Swaps in a nanobody against a DUF218 domain-containing protein

Our target is a DUF218 domain-containing protein from Actinomycetes: MTAARAVLYPKVDSPGQVNAVVVVAGAADDRYVYARHLAETGVADRVLVSQPSPSGDKSYSASINAYCANSPVVARDGRRIQIECFEPDVSTTEGEATDATRIARERGYDSLLVVTYWGHVSRVRIYFEQCFDGPVYVTDTPRPLSKSRKDALLHETGGYFKAFLKPAC

Our starting nanobody, numbered sequentially along the chain, is: QVQLVESGGGLVQAGGSLRLSCAASGSTSSIFAMGWYRQAPGKQRDFLAVIDYYGATTYADSVKGRFTISRDNAKNTAYLQMNSLKVEDTAVYYCAAQDVFSPNFDYWGQGTQVTVSS

The two are predicted to dock like this:
Amino acid sequence: MTAARAVLYPKVDSPGQVNAVVVVAGAADDRYVYARHLAETGVADRVLVSQPSPSGDKSYSASINAYCANSPVVARDGRRIQIECFEPDVSTTEGEATDATRIARERGYDSLLVVTYWGHVSRVRIYFEQCFDGPVYVTDTPRPLSKSRKDALLHETGGYFKAFLKPAC
Amino acid sequence: QVQLVESGGGLVQAGGSLRLSCAASGSTSSIFAMGWYRQAPGKQRDFLAVIDYYGATTYADSVKGRFTISRDNAKNTAYLQMNSLKVEDTAVYYCAAQDVFSPNFDYWGQGTQVTVSS
Repeated sequence: MTAARAVLYPKVDSPGQVNAVVVVAGAADDRYVYARHLAETGVADRVLVSQPSPSGDKSYSASINAYCANSPVVARDGRRIQIECFEPDVSTTEGEATDATRIARERGYDSLLVVTYWGHVSRVRIYFEQCFDGPVYVTDTPRPLSKSRKDALLHETGGYFKAFLKPAC
Repeated sequence: QVQLVESGGGLVQAGGSLRLSCAASGSTSSIFAMGWYRQAPGKQRDFLAVIDYYGATTYADSVKGRFTISRDNAKNTAYLQMNSLKVEDTAVYYCAAQDVFSPNFDYWGQGTQVTVSS
């Protein structure tokens, strides 16, 4: 299986329940809406949100800060959903995986579902699986990020291969 | 900076049906949920139904089986199909919307009157 094929045709998971949904940073896309939907429908009671500094999500920066400050939110069925935001020590996908999985271990989480865009799914999976002993699931959003397949290949193919050769953990 | 405009209210005989619409405009890209509430004179505003962006729904017990919420994301519009209407359903019906980053419904329409006659 080639790195290009892994970027364009990633394995996407749909677990019924996990301990936490993890939202990695990147683009101002549907990931926050989808992560909240997953939590509201019972996939998890915890959402971990990455806020690397400096952030590429400047259009949402103030809104995300408010979101984190207003935890917990009450789901429609009455469950309390904890929103925990973290700033990774290193502002890379590797750093997000290292810090999110450290938090997961500290909280006793056995399983994670990571939300990102379609081109990033395979690289995110490698890094999180390197750093976490339990099941790691990864999904894109159902309304995919409108992004050039060429641009995704340029940014993700080398990184996918590097993740395989130079583990984060 | 979201504006909500309800339509479809009016007078209907008991046992009849109405379909309410709520069109959202403005900065709608972060809207997570849209919902319907109603308020009869002298009463508190009651929750009826909510639908999120991906179609998950919740209904108040008092309307379950009679009311159906739906949405068209391309039009930024939510709908409330009300069947088997009763005189007790007479109220002002409000559309509300929730930003994904908010724990609350922060956006509200002006309301539309629904009157059910016997």

Every structure and every change in binding here comes from prediction, with nothing measured.

1. After V50L/D52Y/T58D, the binder is predicted to show a large loss in affinity relative to the running best, our starting design. All three swaps sit in CDR2, where D52 hydrogen-bonds to the target's H37, and V50 and T58 rest against its R76. The candidate has no reliable pose, so we can only suspect that a bulky tyrosine fails to replace the short aspartate's bond.

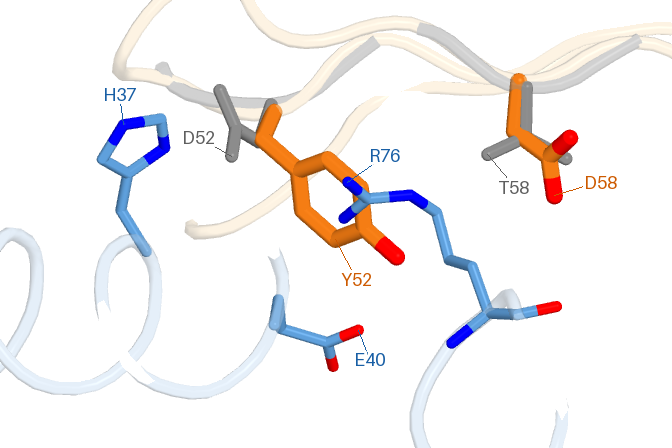
D52Y/T58D is overlaid on the earlier pose near target H37, E40 and R76, with old side chains gray, new ones orange and target residues blue. The close-ups each come from a single predicted structure, whose polar contacts are dashed; the text counts only contacts that most of the models share.

2. Here is the prediction for S29T/V100Q: binding is sharply down. In CDR1, S29 only grazes target Y60, and threonine makes no lasting contact. In CDR3, V100 lies against target Y32, V33 and R36. Glutamine keeps the backbone bond to R36 and adds a bond to V33's backbone, but packs only against V33. Binder Q98 also gains a bond to target R76, so perhaps extra hydrogen bonds cannot repay the lost nonpolar packing.

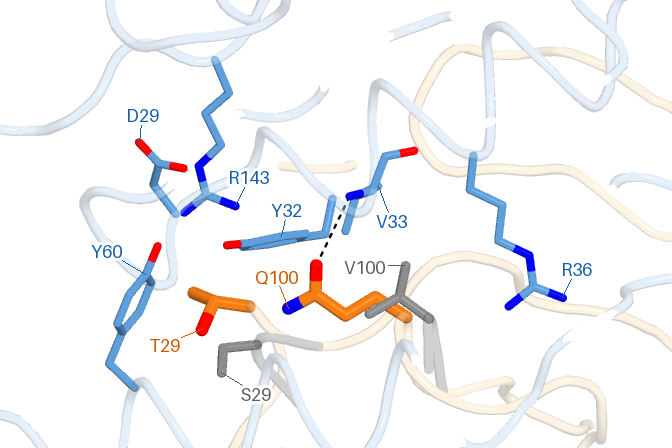
S29T/V100Q appears with target Y32, V33, R36 and Y60.

3. Candidate Y53W/Y54N/F101D is modelled as a badly compromised binder. In the running best, Y53 and Y54 hydrogen-bond to target R143 and D30 respectively, while F101 nestles among target Y32, Y60, S63, I64 and Y67. No dependable pose emerges. Putting a charge into that largely nonpolar patch is plausibly costly, but three aromatic residues change at once.

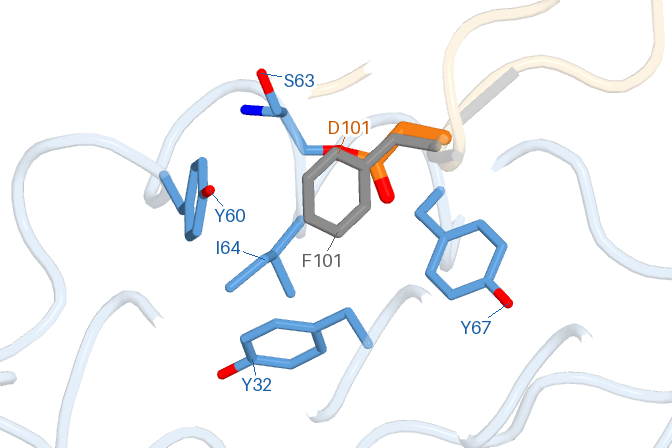
F101D is overlaid on the earlier pose among target Y32, Y60, S63, I64 and Y67.

4. When you put A56S/T58E into the binder, predicted affinity for the target falls. Binder position 56 skims target H37 and T41 with either side chain, and glutamate leans on target R76 as threonine does. You might expect an acid to suit an arginine, but the contacts hardly change and do not explain the loss.

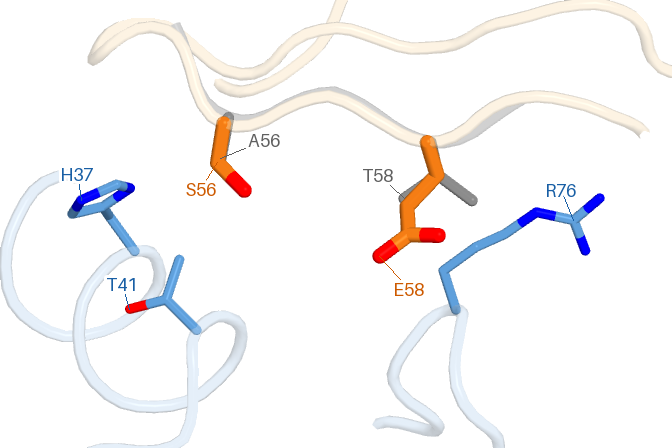
A56S/T58E appears beside target H37, T41 and R76.

5. After V50I/D52Y/Y53W, we expect a large loss in affinity. Binder positions 50 and 52 let go of target R76 and H37, and tryptophan touches target V33 without the tyrosine's bond to R143. The pose shifts, taking binder Y54 off target D30 and V33, and binder F32 off target E40. The added bulk may keep CDR2 from seating.

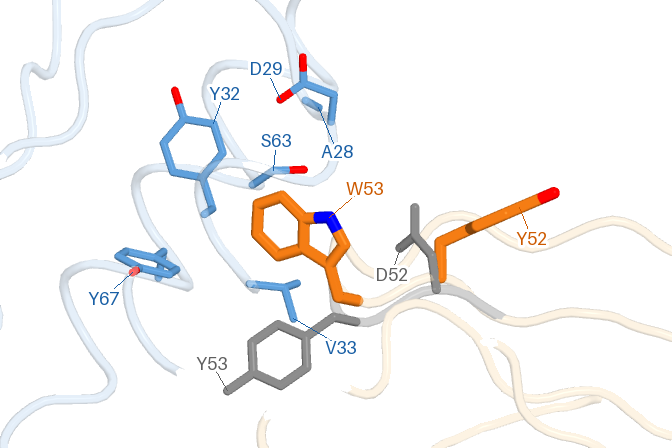
D52Y/Y53W appears near target Y32, V33, S63 and Y67, with the old binder overlaid on the new pose.

6. The computed call for Y54R/P103V is that binding is far down. The ring of Y54 lies against target V33, Y34, H37 and P142, while P103 in CDR3 meets target N70. Arginine could in principle pair with target D30, but the candidate cannot be placed with confidence. Losing either the ring's fit or the proline's stiffness could be responsible.

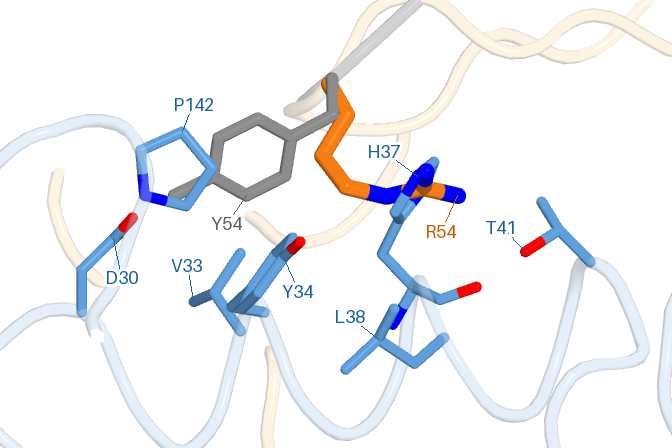
Y54R is overlaid on the earlier pose among target D30, V33, Y34, H37 and P142.

7. Candidate V50A/V100M/S102T behaves, in prediction, as a much weaker binder. It trims the side chain facing target R76, lengthens the one against target Y32, V33 and R36, and adds a branch where the binder's backbone bonds to R36. Any of these could disturb a close fit, and with the pose uncertain we cannot say which.

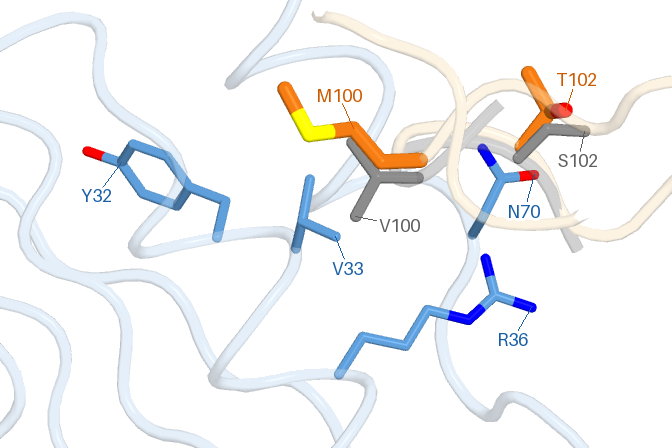
V100M/S102T is drawn with target Y32, V33, R36 and N70.

8. When you put in T58S/F101I, modelled affinity falls steeply. Serine removes a methyl group beside target R76. Isoleucine keeps binder position 101 hydrophobic but offers no flat ring to the target's Y32, Y60 and Y67. Shape may therefore matter there, although we have two swaps and no trustworthy pose.

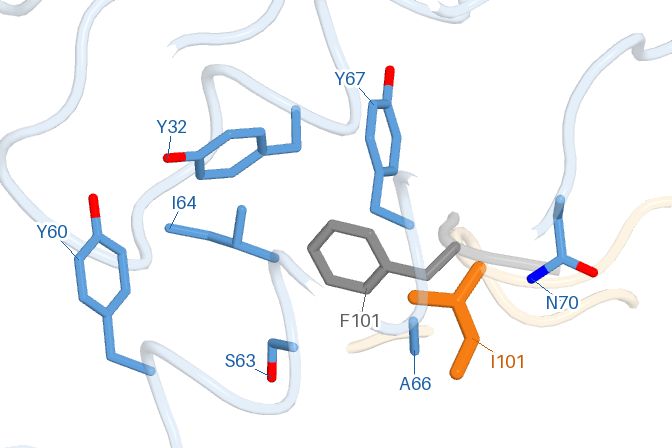
F101I is drawn with target Y32, Y60, S63, I64 and Y67.

9. After A56Y/V100L, the binder shows a large predicted loss in affinity. A56 only brushes target H37 and T41, while V100 fits against target Y32, V33 and R36. Both side chains grow, and no convincing pose results. Crowding is one possible reading, since a light contact need not mean spare room.

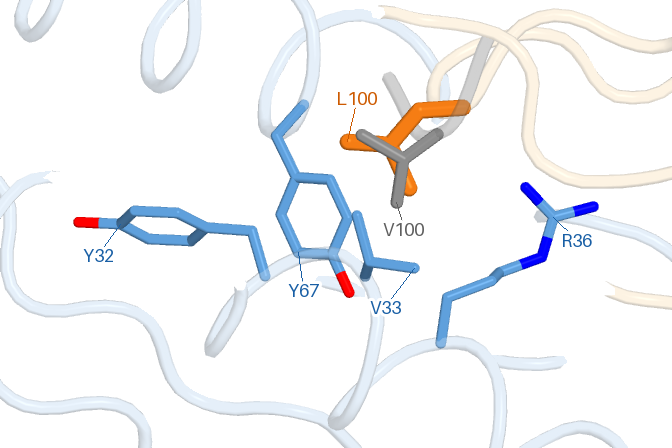
V100L appears among target Y32, V33, R36 and Y67.

10. Here is the prediction for V100S/F101G/S102N: binding is far down. This stretch of CDR3 normally covers the target's helical surface around Y32 and Y67, with a backbone bond to R36. The swaps strip away most of its nonpolar bulk and probably loosen the loop, which may be why the pose is unresolved.

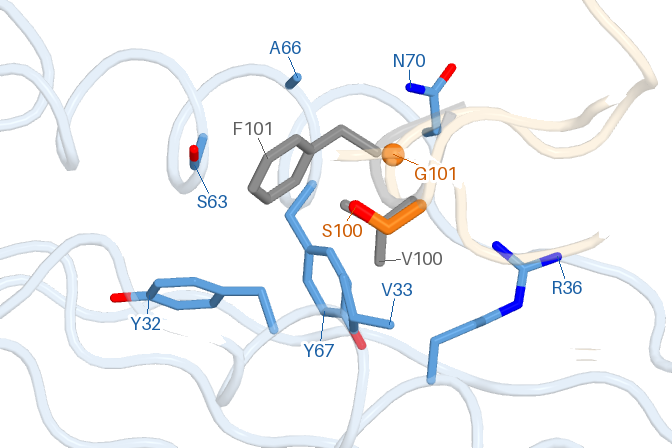
V100S/F101G appears with target Y32, V33, R36, S63 and Y67.

11. Candidate D52S/T58S is computed to be a compromised binder. S52 loses the bond to target H37, and S58 scarcely reaches target R76. The binder's F32, V50 and Y53 each lose packing too, although V100 picks up target Y67 and F101 target A28. Those CDR3 gains apparently cannot offset a looser CDR2.

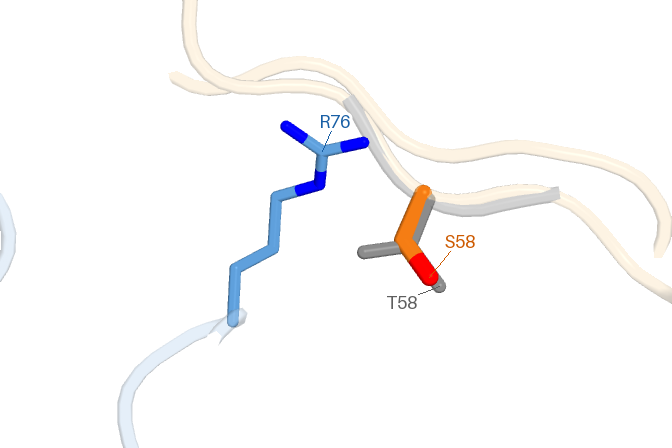
T58S appears beside target R76, with the old binder overlaid on the new pose.

12. When you put F32Y/F101K into the binder, expected affinity drops a long way. F32 in CDR1 sits against target R36, H37 and E40, and tyrosine adds a hydroxyl there. Lysine brings a charge to the position facing the target's cluster of tyrosines. That seems the likelier problem, but there is no firm pose to check, and the starting design remains the running best.

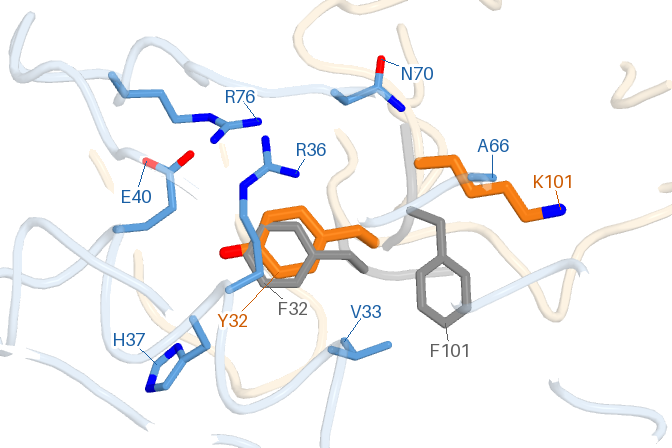
F32Y/F101K is drawn with target R36, H37, E40, A66 and N70.

13. After V50S/T58H, the binder is predicted to gain affinity over the running best. Where valine simply touches target R76, serine hydrogen-bonds to it, and histidine takes over threonine's packing there. Binder Q98 also bonds to R76, while Y54 adds packing against target D30 and a bond to the backbone of target R143. A hydroxyl and a ring plausibly suit arginine's flat, polar tip, though neither swap is isolated. We carry both forward.

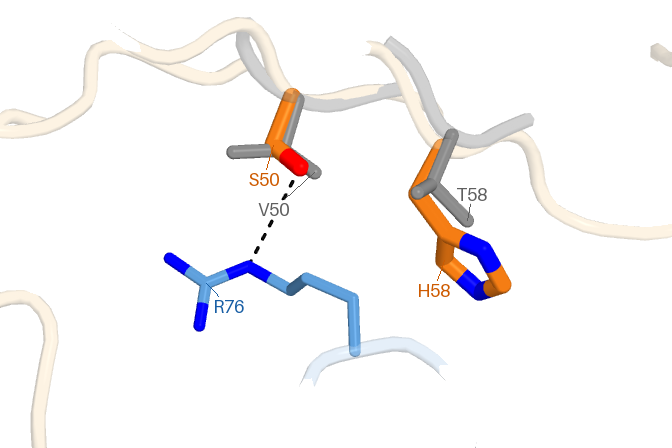
V50S/T58H is drawn around target R76.

14. The computed call for F32L/Y53I is that binding is up. Leucine keeps target R36 and H37 and trades E40 for V33. Isoleucine stays against target R143, giving up the tyrosine's hydrogen bond and its V33 contact. Elsewhere, binder F47 meets target R76 and V100 meets target Y67, while D52 loses its packing against target H37, and the newly gained Y54 and Q98 bonds disappear. Better nonpolar fit may outweigh those losses. This candidate becomes the running best.

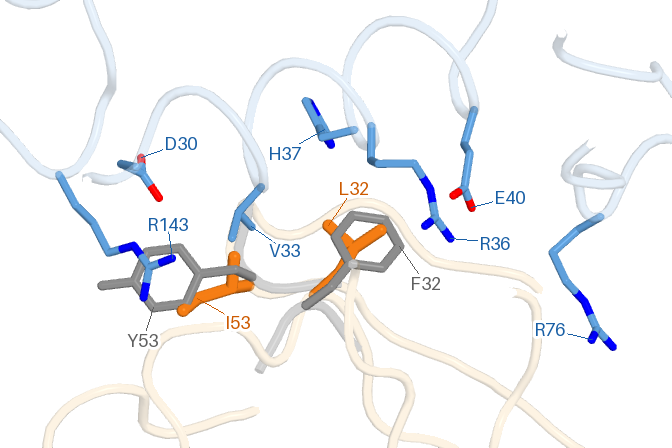
F32L/Y53I appears with target V33, R36, H37, E40 and R143.

15. Candidate S29Q/Y54E is modelled as a severely compromised binder. In the running best, the backbone of S29 bonds to target R143, and Y54 bonds to target D30 and the backbone of Y34. Glutamate removes a well-packed ring and would put one acid near another. That is a reasonable suspect, but the new pose is too uncertain to confirm it, and we keep neither swap.

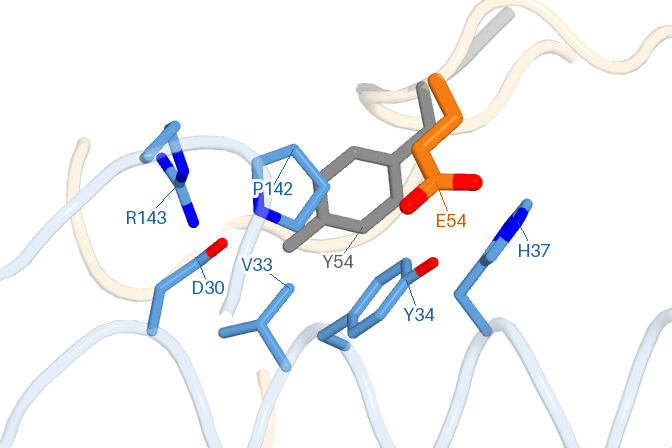
Y54E is overlaid on the earlier pose among target D30, V33, Y34, H37 and P142.

16. When you put T28I/A56S/F105L into the binder, predicted affinity rises. Position 28 in CDR1 has no stable target contact before or after, position 56 still skims target H37 and T41, and position 105 in CDR3 loses a faint touch on target R76. The contacts do not explain this gain, and A56S also appears in the unfavorable fourth candidate. All three swaps are carried forward.

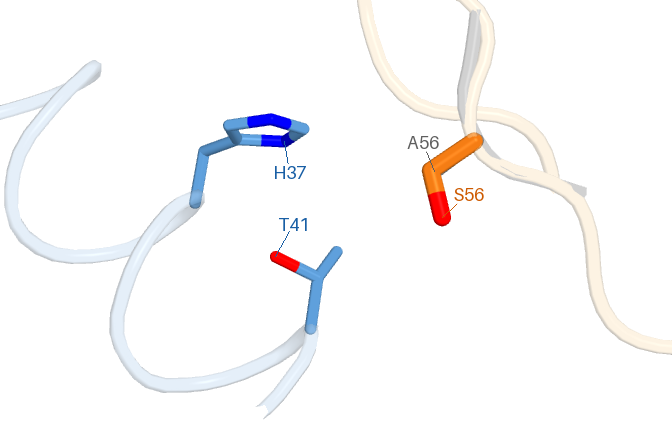
A56S is drawn beside target H37 and T41.

The overall best carries T28I/F32L/V50S/Y53I/A56S/T58H/F105L, has a confidently modelled interface, and is predicted to bind far better than the start: QVQLVESGGGLVQAGGSLRLSCAASGSISSILAMGWYRQAPGKQRDFLASIDIYGSTHYADSVKGRFTISRDNAKNTAYLQMNSLKVEDTAVYYCAAQDVFSPNLDYWGQGTQVTVSS

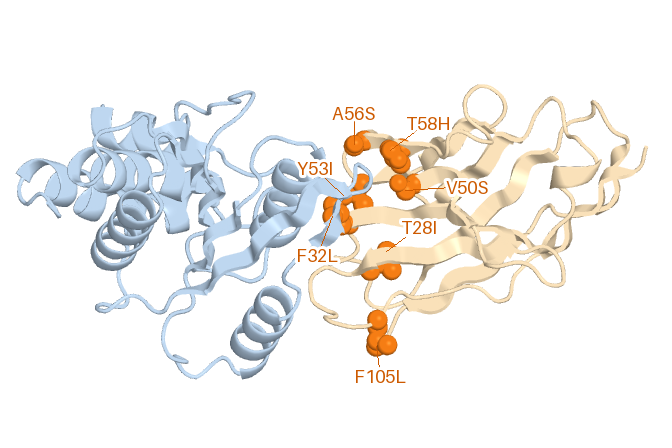
The whole final complex shows the target in pale blue and the binder in pale orange, with side chains that differ from the start as orange spheres.

So what does this target want? The predictions favor two aromatic anchors on the binder. One is Y54, which hydrogen-bonds to target D30 and lies against V33, Y34, H37 and P142. The other is F101, against target Y32, S63 and Y67. Alongside them, the predictions favor a compact V100 against target V33, R36 and Y67, and D52 bonding to target H37. Every candidate that changes one of these four fares worse, though always with other swaps present.

Around that core, the predictions favor medium aliphatic side chains: L32 on the target's helix at V33, R36 and H37, and I53 against its R143. Near target R76 they favor a small polar residue at binder position 50 together with histidine at 58. In the final model, that arginine packs against H58 and framework F47, and its hydrogen-bond partner is framework Y37 rather than S50.

Finally, the predictions argue against combinations that put charges at binder positions 54 or 101, remove either ring, add bulk at 52 or 100, or place an acid or a serine at 58. Across these candidates, they seem to reward preserved packing more consistently than added hydrogen bonds.